The target is a DNA-directed RNA polymerase from Thermoproteus, possibly a single domain of it: MQFKEKVEDIRNLEGSLKRILLSGDAEADLEIPLDLLNLNMNKNDVIIINIDKNKDENYKNKYDIYMWGILYSKNNNISYISIGGLIFKIKIDLLYNVGDKLYIGIKFSS

The starting binder is a nanobody, numbered sequentially along its chain: QVQLQESGGGLVAAGGSLRLSCAASGNNVKFGTMGWYRQAPGKERELVASINYRGLTDYADSVKGRFTISRDNAKNTVYLAMASLKPEDTAVYYCAAIEINYLGGPGSDEDDYDYWGQGTQVTVSS

Predicted complex (target, then binder):
């Protein structure tokens, strides 16, 4: 599944972590160690998020960030993914099963 | 080019201890998850332990309570402290790592790892 998202806000968490608030195809909330990544992300940036059960073998050429985690909860059109203890929340039913391993690719449009 | 180099393997009596180390060299790459796999003769390679950049660990059931994984992010080094060793722990132990931009979570599979060491032999005599 692919989502076109706008960065609405970037909030500091502990240490290197940021909480990224997203709007667009679905409202989403993403925790990532942005300060450790060699990336610049700013408010109003447009990103493409790809979520799949299958690993993309070409991910290093396609995505600026590639993650995998466990879909650990689904509640009333909200899906929750844990990526090594970081939470990705998206307000959509991803049509996967709780316990499924999911791969998440992020590409900056700009 | 990133190279992983394991050390600390060898022969040890049952009930003994070993400490494996794995150091990264080469390009200035940061790792998201580092881990140890092992392969015994005639068996599939299996996860032993993994640790992410935040220190969250995962262990195979067969080693819980006996093995401890740790990492030094400044040195790009991962360690495996092995205690109460058993003959069934005899295997080649492989260090593996994932680049930081490719963030692994719980349930990482063997094919999620980008870099692999050459392996170090651990032999536990009865």

All structures here are computer models, and every effect on binding is predicted from them rather than measured.

The first candidate is D109E, in the binder's CDR3 loop, where Asp109 forms a salt bridge with target Lys101. Is this variant predicted to strengthen or weaken binding?

Result: Neither; predicted binding stays about the same. Glu109 makes the same bridge, while binder Tyr102 loses contact with target Trp68. A longer acid seems to offer nothing extra, and the starting binder remains the best design so far.

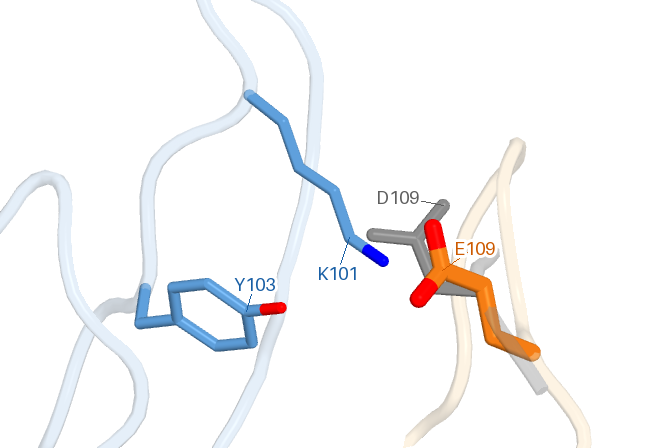
D109E near target Lys101 and Tyr103, with the old side chain gray, the new one orange and target residues blue. In every panel, a dashed line is a polar contact in that particular model; the text goes by what most predictions agree on, which may be fewer bonds.

In CDR2, binder Arg54 rests against target Leu86. Weaker or stronger in the model: the binder with R54L?

Result: Stronger, and R54L is carried forward. Leu54 keeps the Leu86 contact, and this greasy spot probably suits a hydrocarbon better than a charged group. In CDR3, Asn101 gains contact with target Leu37, Asp109 forms a salt bridge with target Lys55, and Asp112 hydrogen-bonds to target Tyr59.

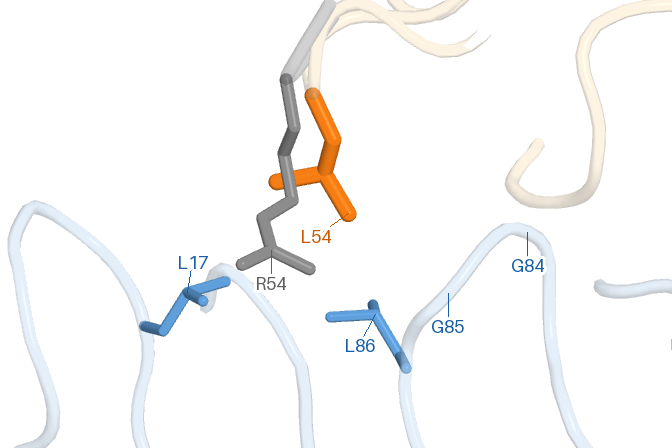
R54L beside target Leu17, Gly84, Gly85 and Leu86.

The candidate L54T replaces the leucine now lying against target Leu86. Does predicted binding rise?

Result: No, it stays flat, and Leu54 is retained. Thr54 still touches Leu86 and adds a hydrogen bond to the backbone of target Gly84, while binder Asp111 loses a salt bridge with target Lys55. The new bond may compensate for threonine's smaller nonpolar surface.

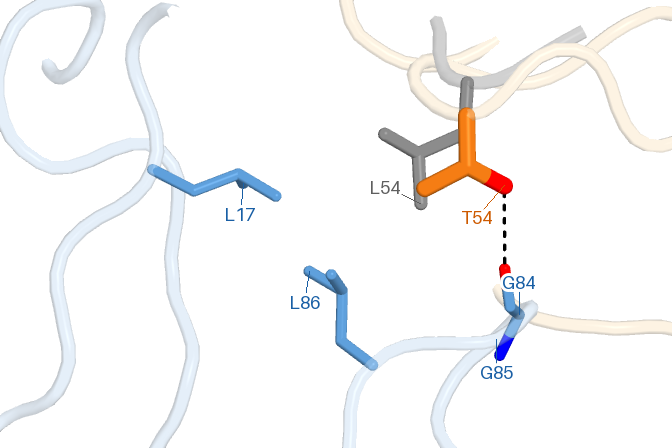
L54T with target Leu17, Gly84, Gly85 and Leu86.

Binder Asp111, in CDR3, pairs with target Lys55 but also sits near the like charge of target Glu57. Is tighter or looser binding expected after D111E?

Result: Neither, really, so Asp111 stays. Glu111 only grazes target Lys60. Giving up an attraction and a repulsion together may leave little net change.

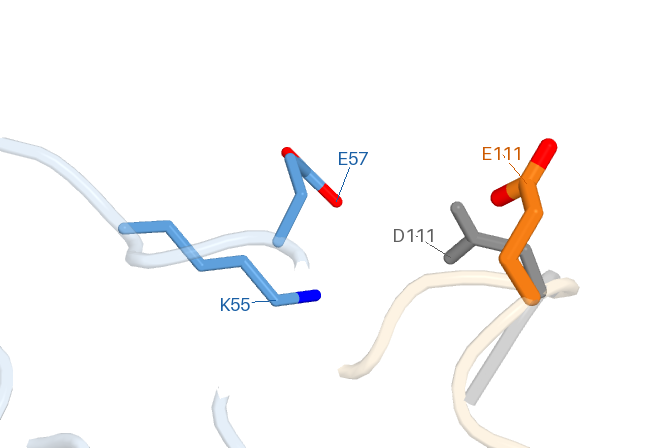
D111E near target Lys55 and Glu57.

Its neighbor Asp112 forms a salt bridge with target Lys55 and a hydrogen bond with target Tyr59. Is D112G predicted to strengthen or weaken binding?

Result: It is predicted to weaken it greatly, and is dropped. The model cannot place this candidate reliably, so its contacts are unknown. Glycine has no side chain to make either interaction and may also loosen the loop.

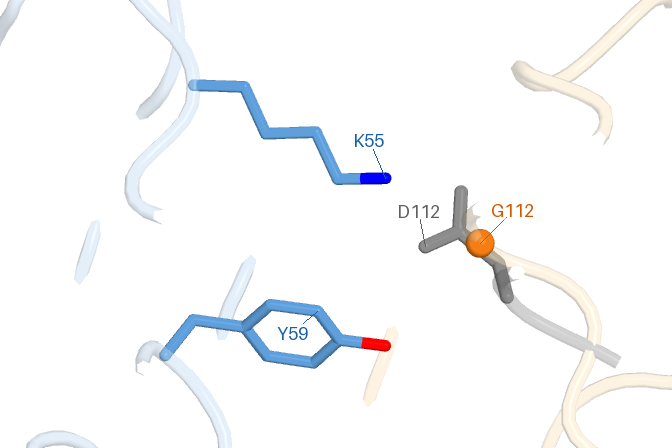
D112G with target Lys55 and Tyr59.

In the best design so far, binder Asp109 forms a salt bridge with target Lys55. Weaker or stronger, by prediction: the binder with D109P?

Result: Much stronger, and D109P joins R54L. Pro109 merely brushes target Lys101. Binder Tyr53 gains a hydrogen bond to the backbone of target Ile83 and leaves target Pro33, binder Tyr102 reaches target Met67, and binder Asp111 moves away from both Lys55 and Glu57 of the target. Proline's own contacts cannot explain the gain; its ring restricts the backbone and may hold CDR3 in a favorable shape.

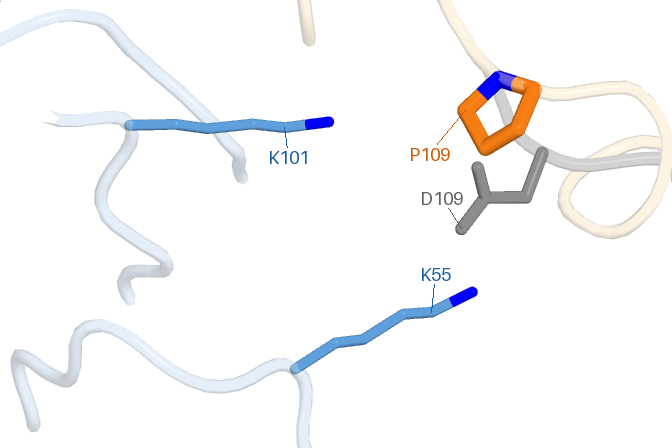
D109P near target Lys55 and Lys101.

With Pro109 in place, binder Asp112 still pairs with target Lys55. Does computed binding rise after D112M?

Result: No, it falls sharply, and Asp112 stays. Met112 lies against Lys55 but offers it no opposite charge. Despite some new contacts elsewhere, binder Tyr53 loses its hydrogen bond and binder Tyr102 leaves target Met67 and Trp68. With glycine also failing here, the negative charge is probably what matters.

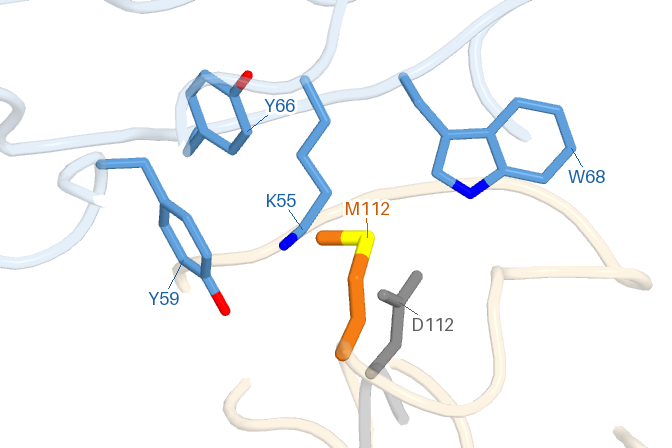
D112M among target Lys55, Tyr59, Tyr66 and Trp68.

Binder Tyr102, in CDR3, nestles among target Lys55, Tyr59, Tyr66, Met67 and Trp68. Tighter or looser predicted binding after Y102L?

Result: Looser, so Tyr102 is kept. Leu102 reaches only Tyr59 and Tyr66. Binder Leu103 gains target Leu37, but binder Asn101 loses its hydrogen bond to the backbone of target Asp64. Leucine apparently cannot span this aromatic patch as a broad, flat ring does.

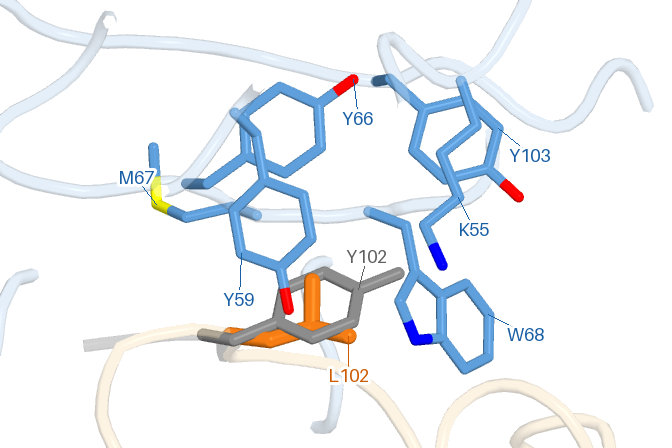
Y102L facing target Lys55, Tyr59, Tyr66, Met67 and Trp68.

Binder Leu103 touches target Pro33 and Met67, and its backbone hydrogen-bonds to the target strand at Tyr66 and Trp68. Is L103I predicted to strengthen or weaken binding?

Result: Neither; predicted binding is about level, and Leu103 stays. Ile103 preserves those interactions and adds target Leu37 and Ile83. Meanwhile binder Tyr53 trades its Ile83 hydrogen bond and Leu86 contact for target Pro33 and Leu36. Either branched hydrocarbon seems to fit, with gains and losses perhaps canceling.

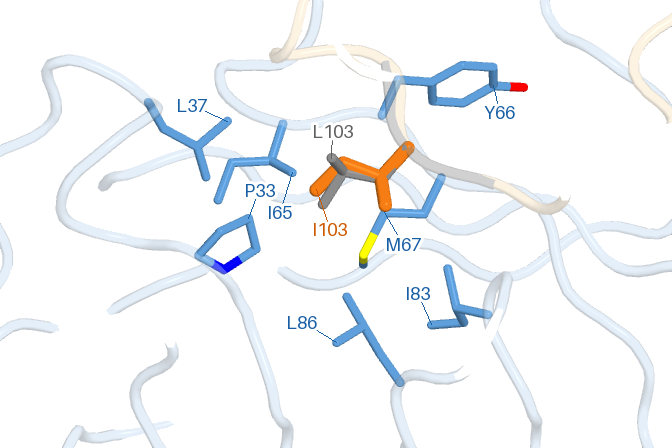
L103I among target Pro33, Leu37, Tyr66, Met67 and Ile83.

Back in CDR2, binder Leu54 now sits against target Leu17, Gly85 and Leu86. Weaker or stronger in the model: the binder with L54F?

Result: Weaker, and the mutation is discarded. Phe54 touches target Leu17, Pro33 and Leu86, while binder Tyr53 shifts to target Leu36, losing Leu86 and its hydrogen bond to Ile83. The ring may crowd its neighbor. Taken together, the variants suggest that position 54 suits an uncharged side chain of modest size.

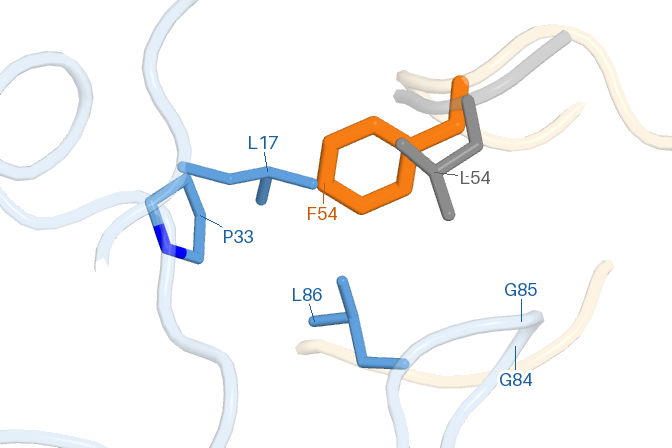
L54F beside target Leu17, Pro33, Gly85 and Leu86.

Binder Gly105, in CDR3, makes only glancing contact with target Trp68 and Gly84. Is binding predicted to rise after G105Y?

Result: No, it falls, and Gly105 stays. Tyr105 lies against target Pro33, Met67 and Ile83 and hydrogen-bonds to the Ile83 backbone. However, binder Tyr102 loses Met67, and binder Ser108 loses a hydrogen bond to target Trp68. Accommodating the ring may disturb the loop more than the new contacts repay.

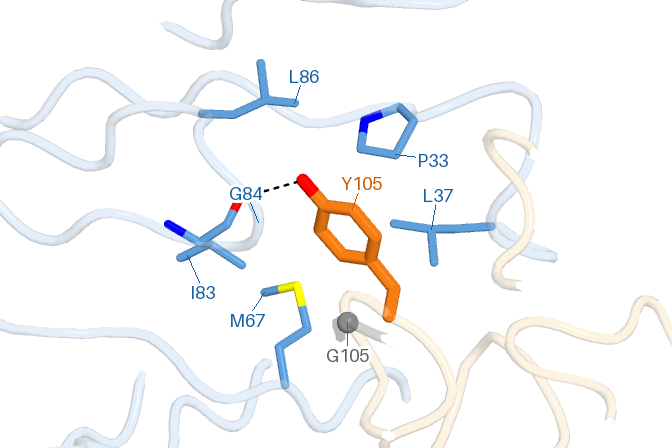
G105Y near target Pro33, Met67, Ile83 and Gly84, with the old binder laid onto the new pose.

The candidate G105A adds just a methyl group to the same glycine, beside target Trp68 and Gly84. Tighter or looser modelled binding?

Result: Far looser, so glycine is again retained. Ala105 meets Trp68 and binder Tyr53 gains target Pro33, while binder Tyr102 loses target Met67. These small shifts do not explain so large a drop. Since small and large replacements both suffer, the loop may need a backbone conformation that glycine adopts most easily.

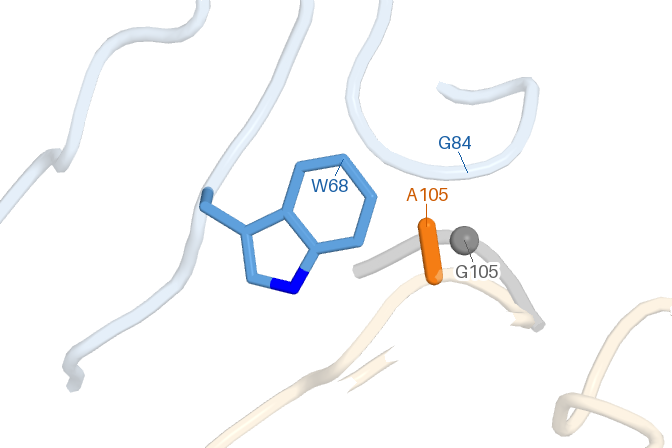
G105A with target Trp68 and Gly84.

The adjacent binder Gly104 lightly skims target Trp68, Ile83 and Gly84. Is G104M predicted to strengthen or weaken binding?

Result: It is predicted to weaken it, and is not kept. Met104 contacts target Tyr59, Tyr66, Met67 and Trp68. Binder Tyr102 gives up Met67 and Trp68 and gains target Lys60; binder Ile100 gains target Pro33, and binder Tyr53 loses its hydrogen bond. Methionine seems to compete for surface that Tyr102 already uses well.

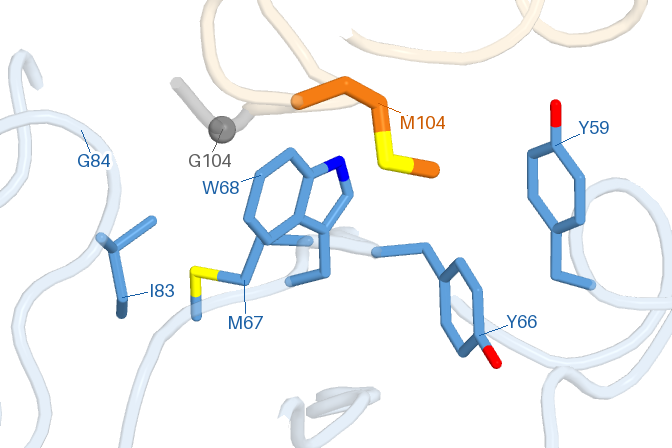
G104M among target Tyr59, Tyr66, Met67 and Trp68.

G104D puts an acid at that same spot by target Trp68, Ile83 and Gly84. Weaker or stronger, as computed?

Result: Much weaker, and Gly104 stays. Asp104 rests on Trp68 without a charged partner. Binder Tyr53 and Leu103 pick up target Pro33 and Ile32, respectively, but the Tyr53 hydrogen bond and the contact between binder Tyr102 and target Met67 disappear. Either side chain probably distorts this stretch of loop, and a charge in nonpolar surroundings may add to the cost.

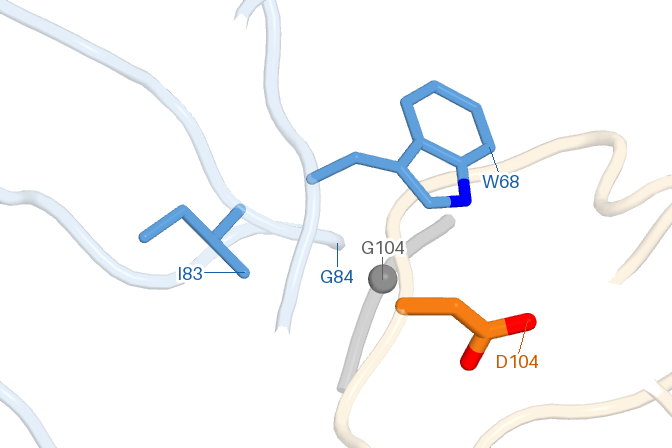
G104D near target Trp68, Ile83 and Gly84.

Y102Q replaces the binder ring that spans target Lys55, Tyr59, Tyr66, Met67 and Trp68. Does predicted binding rise?

Result: No, it falls steeply, and Tyr102 remains. Gln102 holds on to Tyr59 alone. As with leucine here, binder Leu103 gains target Leu37 and binder Asn101 loses its bond to target Asp64. Glutamine is neither aromatic nor hydrophobic, which may be why it fares worse than leucine.

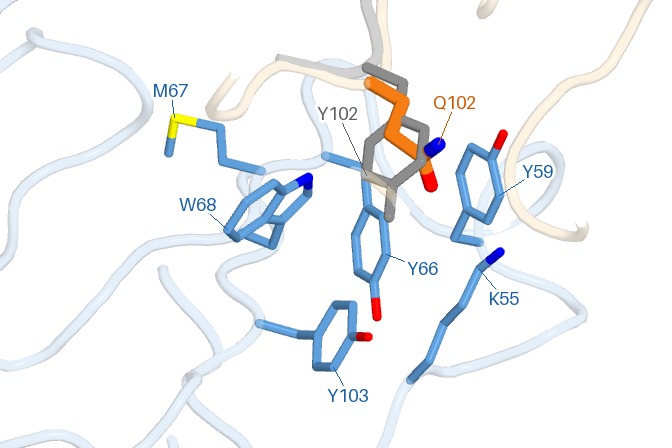
Y102Q facing target Lys55, Tyr59, Tyr66, Met67 and Trp68.

Binder Asn101, in CDR3, hydrogen-bonds to the backbone of target Asp64, and its own backbone pairs with that of target Tyr66. Is tighter or looser binding expected after N101M?

Result: Tighter, and N101M joins R54L/D109P in the best design so far. Met101 gives up the Asp64 bond, keeps the backbone pairing and settles against target Tyr59 and Lys60. Covering the tyrosine ring and the lysine's hydrocarbon stem is likely worth more than a hydrogen bond that water could also supply.

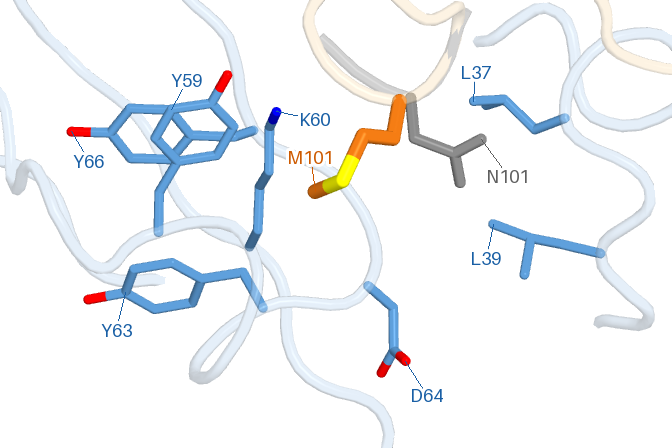
N101M near target Tyr59, Lys60, Asp64 and Tyr66.

Next to Met101, binder Tyr102 still touches target Lys55, Tyr59, Tyr66, Met67 and Trp68. Is Y102F predicted to strengthen or weaken binding?

Result: Neither; the prediction is about the same, and tyrosine is retained. Phe102 keeps all those contacts and also reaches target Tyr103. Set beside the leucine and glutamine results, this suggests that the ring matters and the hydroxyl is dispensable.

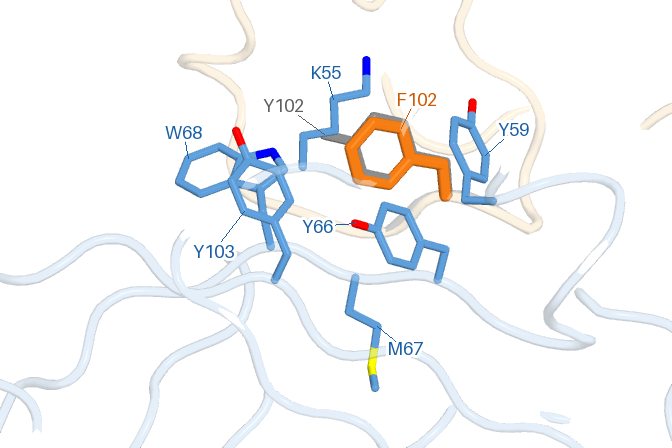
Y102F among target Lys55, Tyr59, Tyr66, Met67, Trp68 and Tyr103.

Binder Pro109 has only a faint contact with target Lys101. Weaker or stronger in the model: the binder with P109T?

Result: Much weaker, so Pro109 stays. Thr109 makes no consistent contact with the target. Binder Met101 loses target Tyr59 and Lys60, and binder Tyr53 exchanges its hydrogen bond for contacts with target Pro33 and Leu36. These distant changes support the idea that proline helps by shaping the loop, rather than simply by removing an acid.

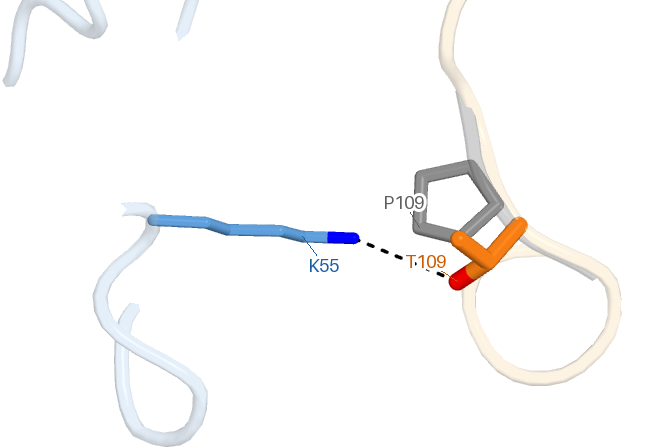
P109T near target Lys55, with the old binder laid onto the new pose.

The best design overall is R54L/N101M/D109P, which has a confidently modelled interface and is predicted to bind far better than the starting nanobody: QVQLQESGGGLVAAGGSLRLSCAASGNNVKFGTMGWYRQAPGKERELVASINYLGLTDYADSVKGRFTISRDNAKNTVYLAMASLKPEDTAVYYCAAIEIMYLGGPGSPEDDYDYWGQGTQVTVSS

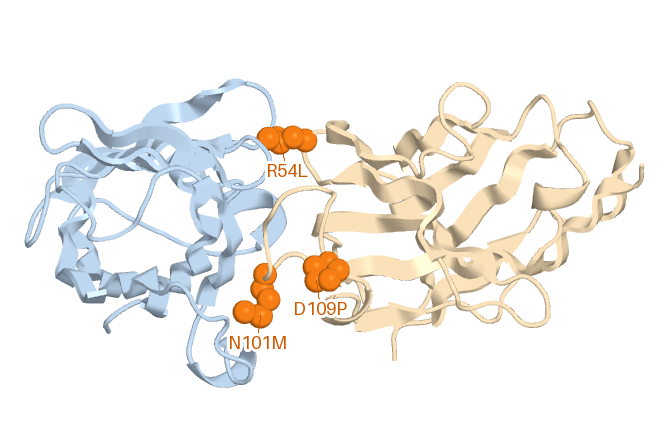
The whole final complex, with the target pale blue, the binder pale orange and the side chains that differ from the start as orange spheres.

For this target, the predictions favor a CDR3 whose backbone pairs with the target strand at Tyr66 and Trp68, through binder positions 101 and 103. Around that pairing they favor methionine at 101 against target Tyr59 and Lys60, an aromatic ring at 102, and leucine or isoleucine at 103 against target Pro33 and Met67. Binder Asp112 should keep its charge for target Lys55. Glycines at 104 and 105 and proline at 109 are also preferred, probably for loop shape. In CDR2, position 54 does best with a modest, uncharged side chain, leucine or threonine, against target Leu86.

Other binder residues contribute modelled contacts but were never varied. Asn52 and Tyr53 hydrogen-bond to the target backbone at Gly84 and Ile83, Leu56 lies on target Gly84, and Ile100 covers target Leu36 and Leu37. Ser108 hydrogen-bonds to target Trp68, while Glu99 and Asp114 pair with target Lys60.

The predictions argue against arginine or a bulky ring at binder position 54, losing the ring at 102 or the acid at 112, adding side chains at 104 or 105, and replacing Pro109. Extra contacts alone are a poor guide, since several mutations that add them disturb their neighbors and lower predicted binding.